A helical minibinder against bacterial ribosomal protein bS6

The starting design is a 63-residue binder with three helices, set against the strands of bS6, a protein of the small ribosomal subunit.

Target sequence: MKQNLYETIIIIDPQLDQEKIEELVNKIQKIITDSGGSIRKVDQWGKKRMAYEIKKKQYGYYIYFFYESDGSVIDAIGKDFRLNEFILRDLTVKLDMKAVRQMEKGKIVDFRKFGRMNQNRMHRANA

Starting binder: QESLKRELFEILFELMDKYKLSDEQIQAIYQMFREVIYAHEIGGYSEEEAIEVFEEKVEEFLQ

Computed backbone of the complex, before any changes:
Amino acid sequence: MKQNLYETIIIIDPQLDQEKIEELVNKIQKIITDSGGSIRKVDQWGKKRMAYEIKKKQYGYYIYFFYESDGSVIDAIGKDFRLNEFILRDLTVKLDMKAVRQMEKGKIVDFRKFGRMNQNRMHRANA
Amino acid sequence: QESLKRELFEILFELMDKYKLSDEQIQAIYQMFREVIYAHEIGGYSEEEAIEVFEEKVEEFLQ
């Protein structure tokens, strides 16, 4: 079975206590492992002010998952996230293994094609 | 520290709300995300530079 690398970020209700946070984390890990995947990293990034309100909340609790799985995990995890009232936002993205291997060999190209930051960068950052 | 990665995900969430991005567009933008993260990790860009480069790449891509 072909395995892919995924990153999943969720933003949850910042008022959840730690016990419920751990229950949610464990549930998500179980969905991944039940799909035949394996967890590489789970980081709780904690409470942070969001750029804009989500469901009338300005703060969210951020949790990051890095894991291997086949593509079936996308539907499984997405379905669970849509049913969980405590999850304010979620995103799952697949790592491009070709690009990962190139980065590990020191072959990142894009920054040189942009050149050094110029005046346009300054104008954008201030907008 | 994961602060840069969190900020880049925030930008991606905003883009998804602002634009009706396809899965393919999200993956392309995510590749740009990974490239700037790596450049920061190897010391080529500060966090601020990585964010600015990411925003510039995305804007060019979406035009």

The binder's first helix lies along the target's sheet, placing Phe9 and Phe13 on a nonpolar patch formed by the target's Ile9, Ile11, Trp45 and Leu91. At either end, the binder's Lys5 and Asp17 form salt bridges with the target's Glu7 and Arg89, respectively. From the second helix, Tyr30 and Arg34 also reach Glu7, while the third helix rests against the target's Phe114 and Met117.

Every structure here is a prediction, and each outcome is computed from the modelled interface rather than measured. Each round alters the current lead, the best design so far, and is compared with it.

The first round puts proline in place of Glu10 in the binder's first helix, and computed binding stays about level. The glutamate's hydrogen bond to the target's Tyr62 disappears, but proline still touches that ring, as Phe13 now does too. The hydrogen bond seems dispensable, or is offset by these contacts. The starting design remains the lead.

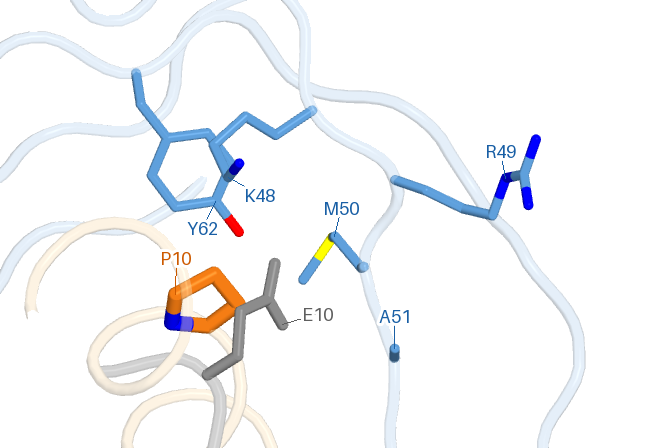
Proline (orange) in place of the binder's Glu10 (gray), with target residues including Lys48, Ala51 and Tyr62 in blue. Throughout, dashed lines are the polar contacts of just the one model drawn; a bond that most other predictions lack is treated as absent in the text.

Lysine in place of Glu35, in the second helix, has a roughly neutral predicted effect. The glutamate only grazes the target's Met103, whereas the long lysine chain lies against both Met103 and Phe111. Neither the added contact nor the reversed charge appears to count for much, and the swap is dropped.

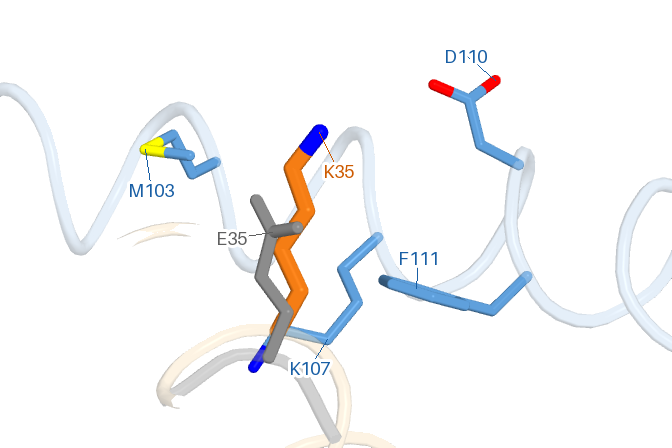
Lysine in place of Glu35, with the target's Met103, Lys107, Asp110 and Phe111.

With leucine in place of both Tyr38 and Glu59, the modelled interaction gets weaker. The binder's Tyr38 rests on the target's Met103, while Glu59, in the third helix, has no regular partner on the target. The variant cannot be placed reliably. Losing the aromatic ring is a plausible cause, but the two swaps cannot be separated, and neither is kept.

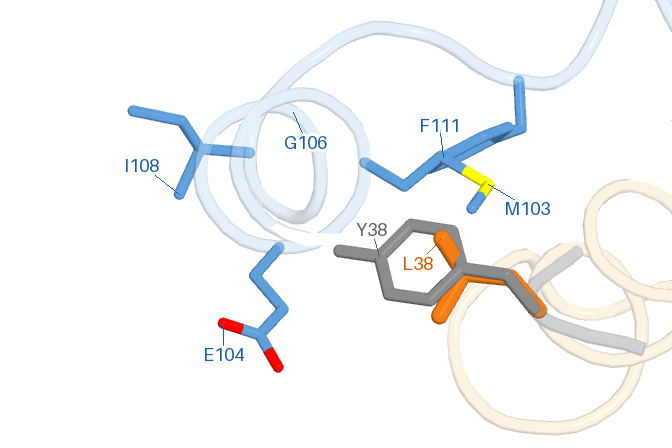
Leucine in place of Tyr38, with the target's Met103, Glu104, Ile108 and Phe111.

Histidine in place of Glu2, near the binder's amino terminus, leaves computed binding much the same. The glutamate pairs with the target's Lys41 but also sits near the negative Asp43. Histidine gives up both the attraction and the repulsion, which may cancel, and lies against Asp43 and the target's Trp45. The lead is unchanged.

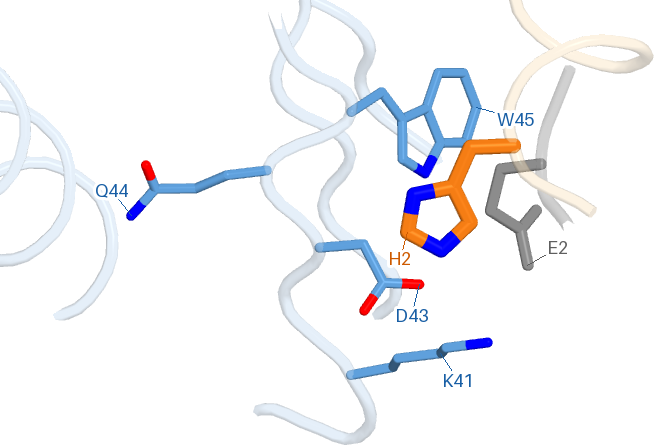
Histidine in place of Glu2, with the target's Lys41, Asp43 and Trp45.

Next comes lysine in place of the binder's Phe9, and computed binding goes down sharply. The phenyl ring nestles among the target's Ile9, Trp45 and Leu91; with lysine, no dependable binding arrangement emerges. A charged group would shed its water at great cost in such a greasy site, which probably explains the loss. Phenylalanine stays.

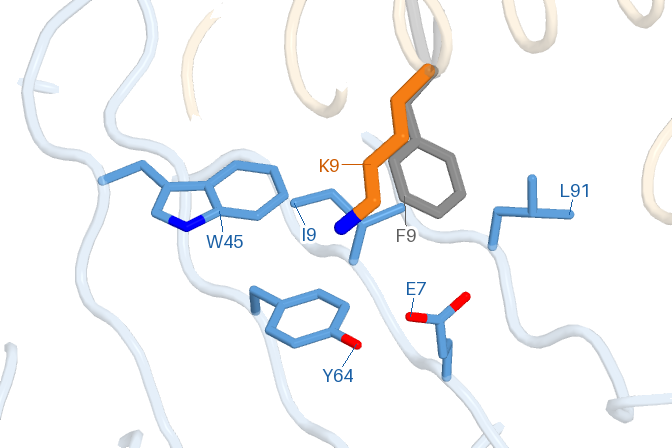
Lysine in place of Phe9, laid onto the earlier design's pose, with the target's Glu7, Ile9, Trp45, Tyr64 and Leu91.

Tyrosine in place of Glu35, together with valine in place of Ala39, scores about even with the current lead. The tyrosine reaches the target's Ile108, Val109 and Phe111 and hydrogen-bonds to the Val109 backbone, while the valine brushes Ile108. However, the binder shifts and its Tyr45 leaves Phe111, so new contacts may simply replace old ones. The pair is set aside.

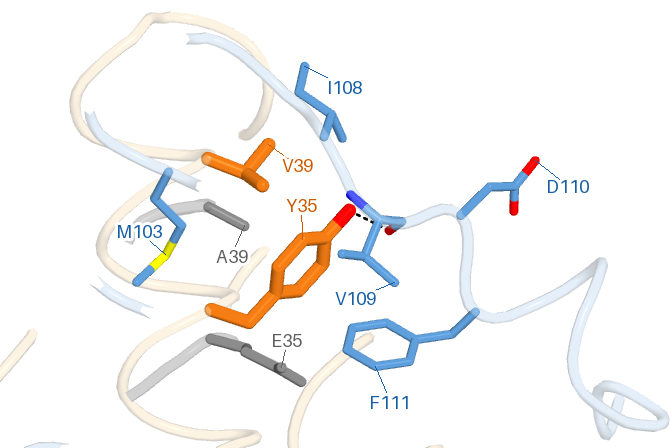
Tyrosine in place of Glu35 and valine in place of Ala39, with the target's Met103, Ile108, Val109 and Phe111.

With isoleucine in place of Phe13 in the first helix, the modelled interaction gets stronger. Isoleucine keeps the ring's nonpolar partners, the target's Ile9, Ile11 and Leu91, and here lets go of Arg89 and Asp90. One turn away, the binder's Phe9 gains contact with the target's Glu7 and Val93. The smaller side chain may let the helix settle more snugly on the sheet. This design becomes the current lead.

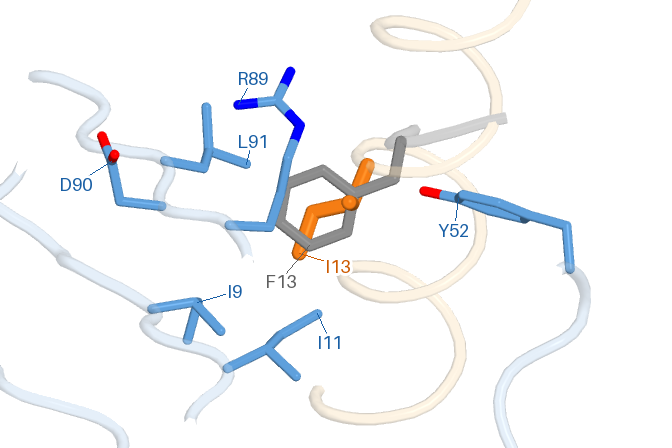
Isoleucine in place of Phe13, with the target's Ile9, Ile11, Arg89, Asp90 and Leu91.

Aspartate in place of Glu35 has a negative predicted effect. In the current lead the glutamate leans on the target's Met103, and the shorter aspartate meets Phe111 instead. Aspartate suits helices less well than glutamate, lysine or tyrosine and holds its charge close to the backbone, either of which might account for the decline. Glutamate is retained.

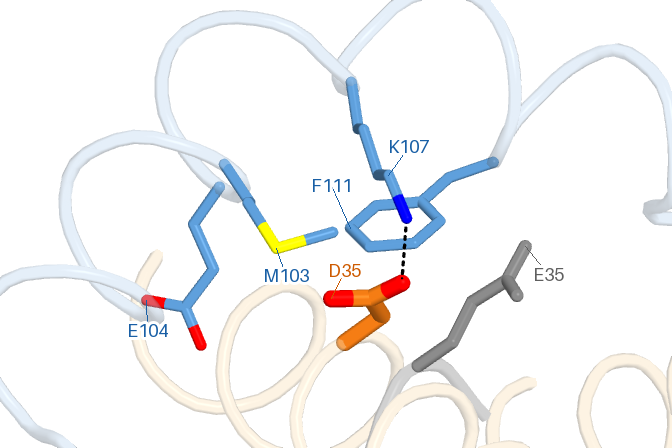
Aspartate in place of Glu35, with the target's Met103, Glu104, Lys107 and Phe111.

Arginine in place of Met16, in the first helix, makes computed binding go up. Like methionine, it lies against the target's Leu91, but its tip adds a hydrogen bond to the backbone of the target's Asp90. That bond apparently outweighs any repulsion from the target's nearby Arg89. The binder's Lys5 also regains contact with the target's Trp45. The swap joins Ile13 in the lead.

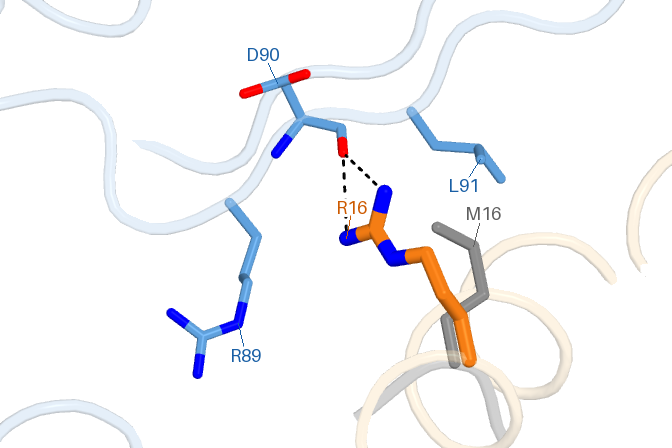
Arginine in place of Met16, with the target's Arg89, Asp90 and Leu91.

Tyrosine in place of the binder's Phe9 scores below the current lead. The ring keeps its neighbors, and the added hydroxyl hydrogen-bonds to the target's Glu7. Meanwhile the binder's Arg34 loses its salt bridge to Glu7 and its contact with the target's Leu95. The hydroxyl may disturb a site that is already well served, and it is not adopted.

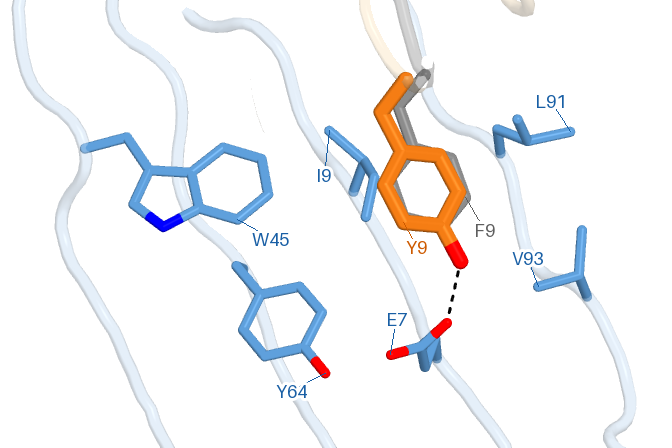
Tyrosine in place of Phe9, with the target's Glu7, Ile9, Trp45, Tyr64, Leu91 and Val93.

Threonine in place of the binder's Tyr45, in the loop before the third helix, brings no clear predicted change. Tyrosine only skims the target's Phe111, while threonine sits against it, and the binder's Glu56 gains a hydrogen bond to the target's Asn118. These peripheral contacts seem to matter little, and the lead stands.

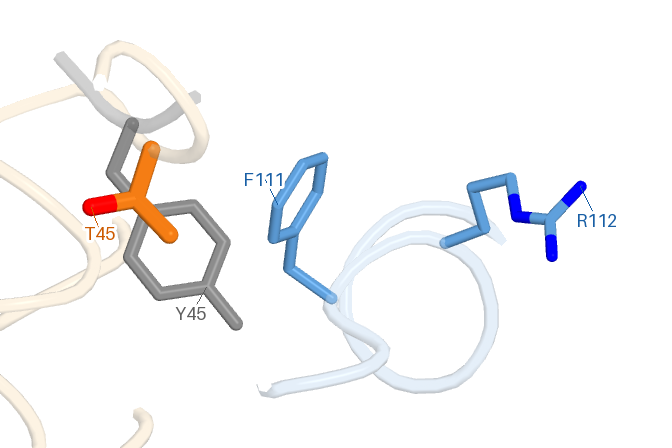
Threonine in place of Tyr45, with the target's Phe111 and Arg112.

With phenylalanine in place of Tyr30 in the second helix, the modelled interaction gets much weaker. The ring still covers the target's Val93 and Leu95, but the hydrogen bond to Glu7 and the contact with Lys94 are gone. Since the swap removes only a hydroxyl, that bond is probably an important anchor. Tyrosine stays.

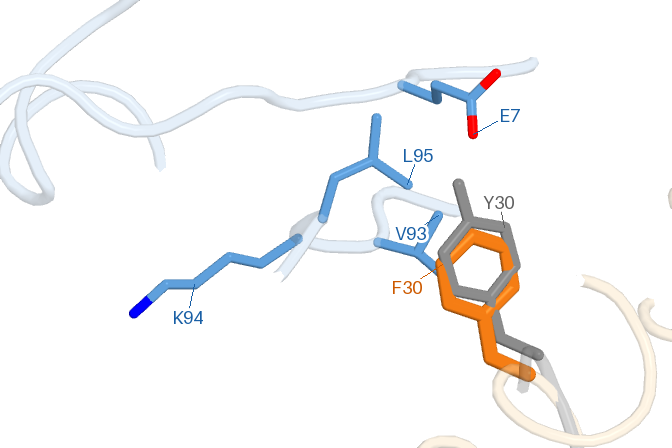
Phenylalanine in place of Tyr30, with the target's Glu7, Val93, Lys94 and Leu95.

A round with alanine in place of Glu2 and arginine in place of Glu10 leaves computed binding about where it was. Alanine trades the charged neighbors, the target's Lys41 and Asp43, for contact with its Trp45. Arginine forfeits the salt bridge that Glu10 makes in this lead with the target's Lys48, and only glances off Ala51 and Tyr62. Neither glutamate looks essential, although opposing effects could cancel. Neither swap goes forward.

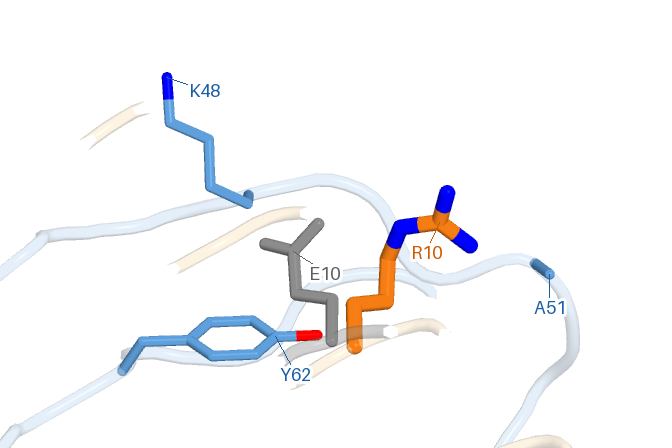
Arginine in place of Glu10, with the target's Lys48, Ala51 and Tyr62.

For valine in place of Glu10 with isoleucine in place of Glu59, the predicted effect is positive. Valine loses the salt bridge to the target's Lys48 but stays against that side chain and Tyr62, whose carbon surfaces could suit a small nonpolar partner. Position 59 makes no lasting target contact before or after, though it could act through the binder's fold or net charge. The credit cannot be divided, and both swaps enter the lead.

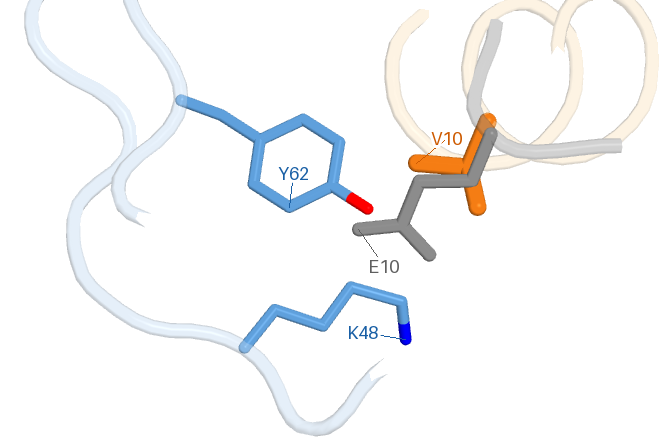
Valine in place of Glu10, with the target's Lys48 and Tyr62.

Tyrosine in place of the binder's Phe9, now with glutamate in place of Gly43, makes computed binding go down. The hydroxyl again bonds to the target's Glu7, and the ring loses Val93. In the second helix, Gln27 and Tyr30 part from the target's Lys94, and Arg34 from Leu95. The new loop glutamate scarcely reaches the target's Phe111. The result resembles that of tyrosine alone, though the glutamate may contribute. Both are discarded.

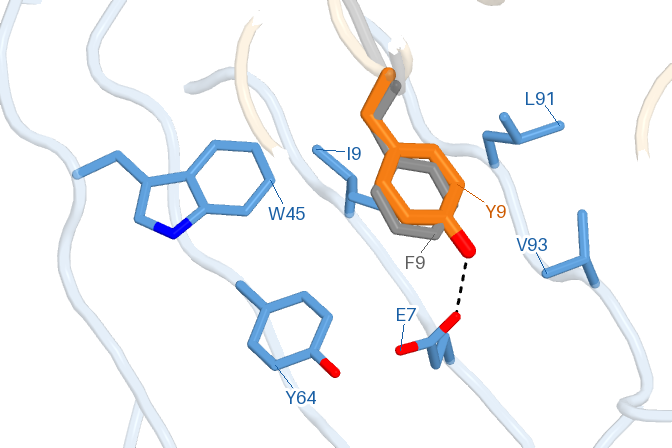
Tyrosine in place of Phe9, with target residues including Glu7, Ile9, Trp45 and Val93.

Tyrosine in place of the binder's Phe9, paired with valine in place of Ile26 in the second helix, scores below the current lead. Valine, like isoleucine, only fringes the target's Leu91 and Val93. The tyrosine bonds to Glu7, while the binder's Tyr30 loses the target's Lys94 and Arg34 loses Leu95. That last loss accompanies each Tyr9 variant, suggesting that the hydroxyl unsettles the second helix. The lead is kept.

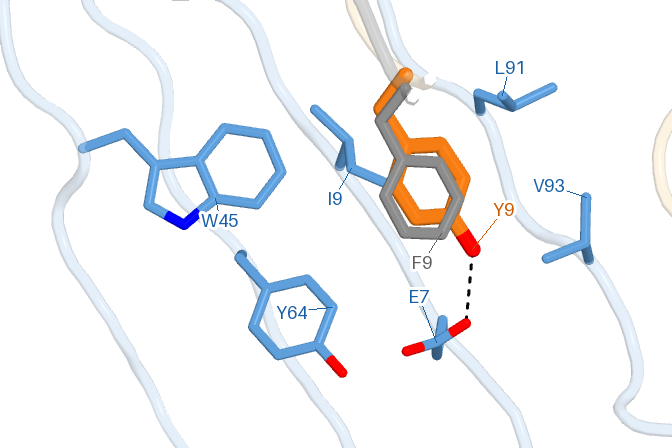
Tyrosine in place of Phe9, with the target's Glu7, Ile9, Trp45, Leu91 and Val93.

With tyrosine in place of Gln1 at the binder's tip, the modelled interaction gets far weaker. Neither residue engages the target consistently. Elsewhere, the binder's Arg16 slips off the target's Leu91 and its Tyr45 gains Phe111, but these changes do not explain so large a fall. The swap is dropped.

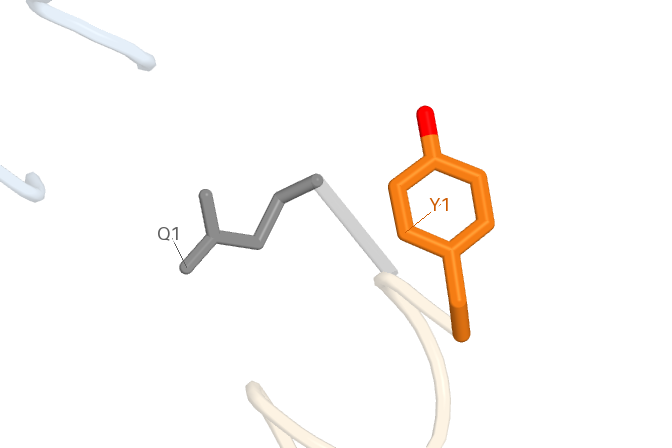
Tyrosine in place of Gln1, with the old binder laid onto the new pose and no target residue near enough to draw.

The best design overall carries Val10, Ile13, Arg16 and Ile59. Its predicted binding is far above that of the start, and its interface is modelled with confidence.

Final binder: QESLKRELFVILIELRDKYKLSDEQIQAIYQMFREVIYAHEIGGYSEEEAIEVFEEKVIEFLQ

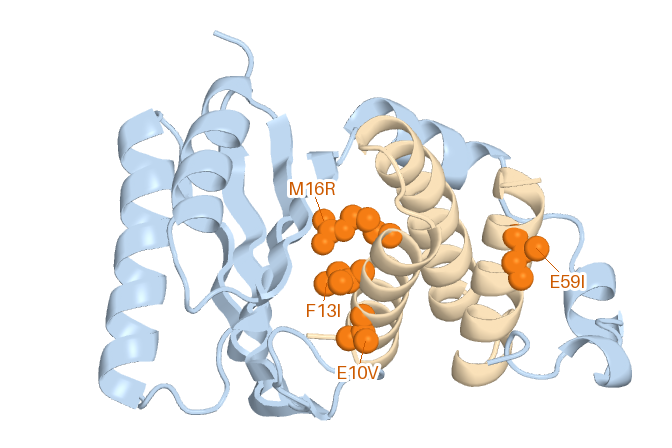
The final complex, with the target in pale blue, the binder in pale orange and side chains that differ from the start as orange spheres.

The predictions favor a binder that covers the target's nonpolar sheet with closely fitted side chains. Binder position 9 does best with phenylalanine, among the target's Ile9, Trp45, Leu91 and Val93, and position 13 with the more compact isoleucine, against Ile9, Ile11 and Leu91. Valine at position 10, beside the target's Lys48 and Tyr62, is favored in combination with Ile59.

Around this core, the models reward particular hydrogen bonds: from the binder's Tyr30 to the target's Glu7, and from Arg16 to the target's Asp90 backbone. The binder's Lys5 and Asp17 keep their salt bridges to Glu7 and Arg89, though neither is varied. Extra contacts from binder positions 35 and 45 around the target's Phe111 bring no clear predicted gain.

The changes to avoid are lysine or tyrosine at position 9, loss of the Tyr30 hydroxyl, aspartate at 35, leucines at 38 and 59 together and, for unclear reasons, tyrosine at 1. In these predictions, a new hydrogen bond is worthwhile only if the packing around it survives.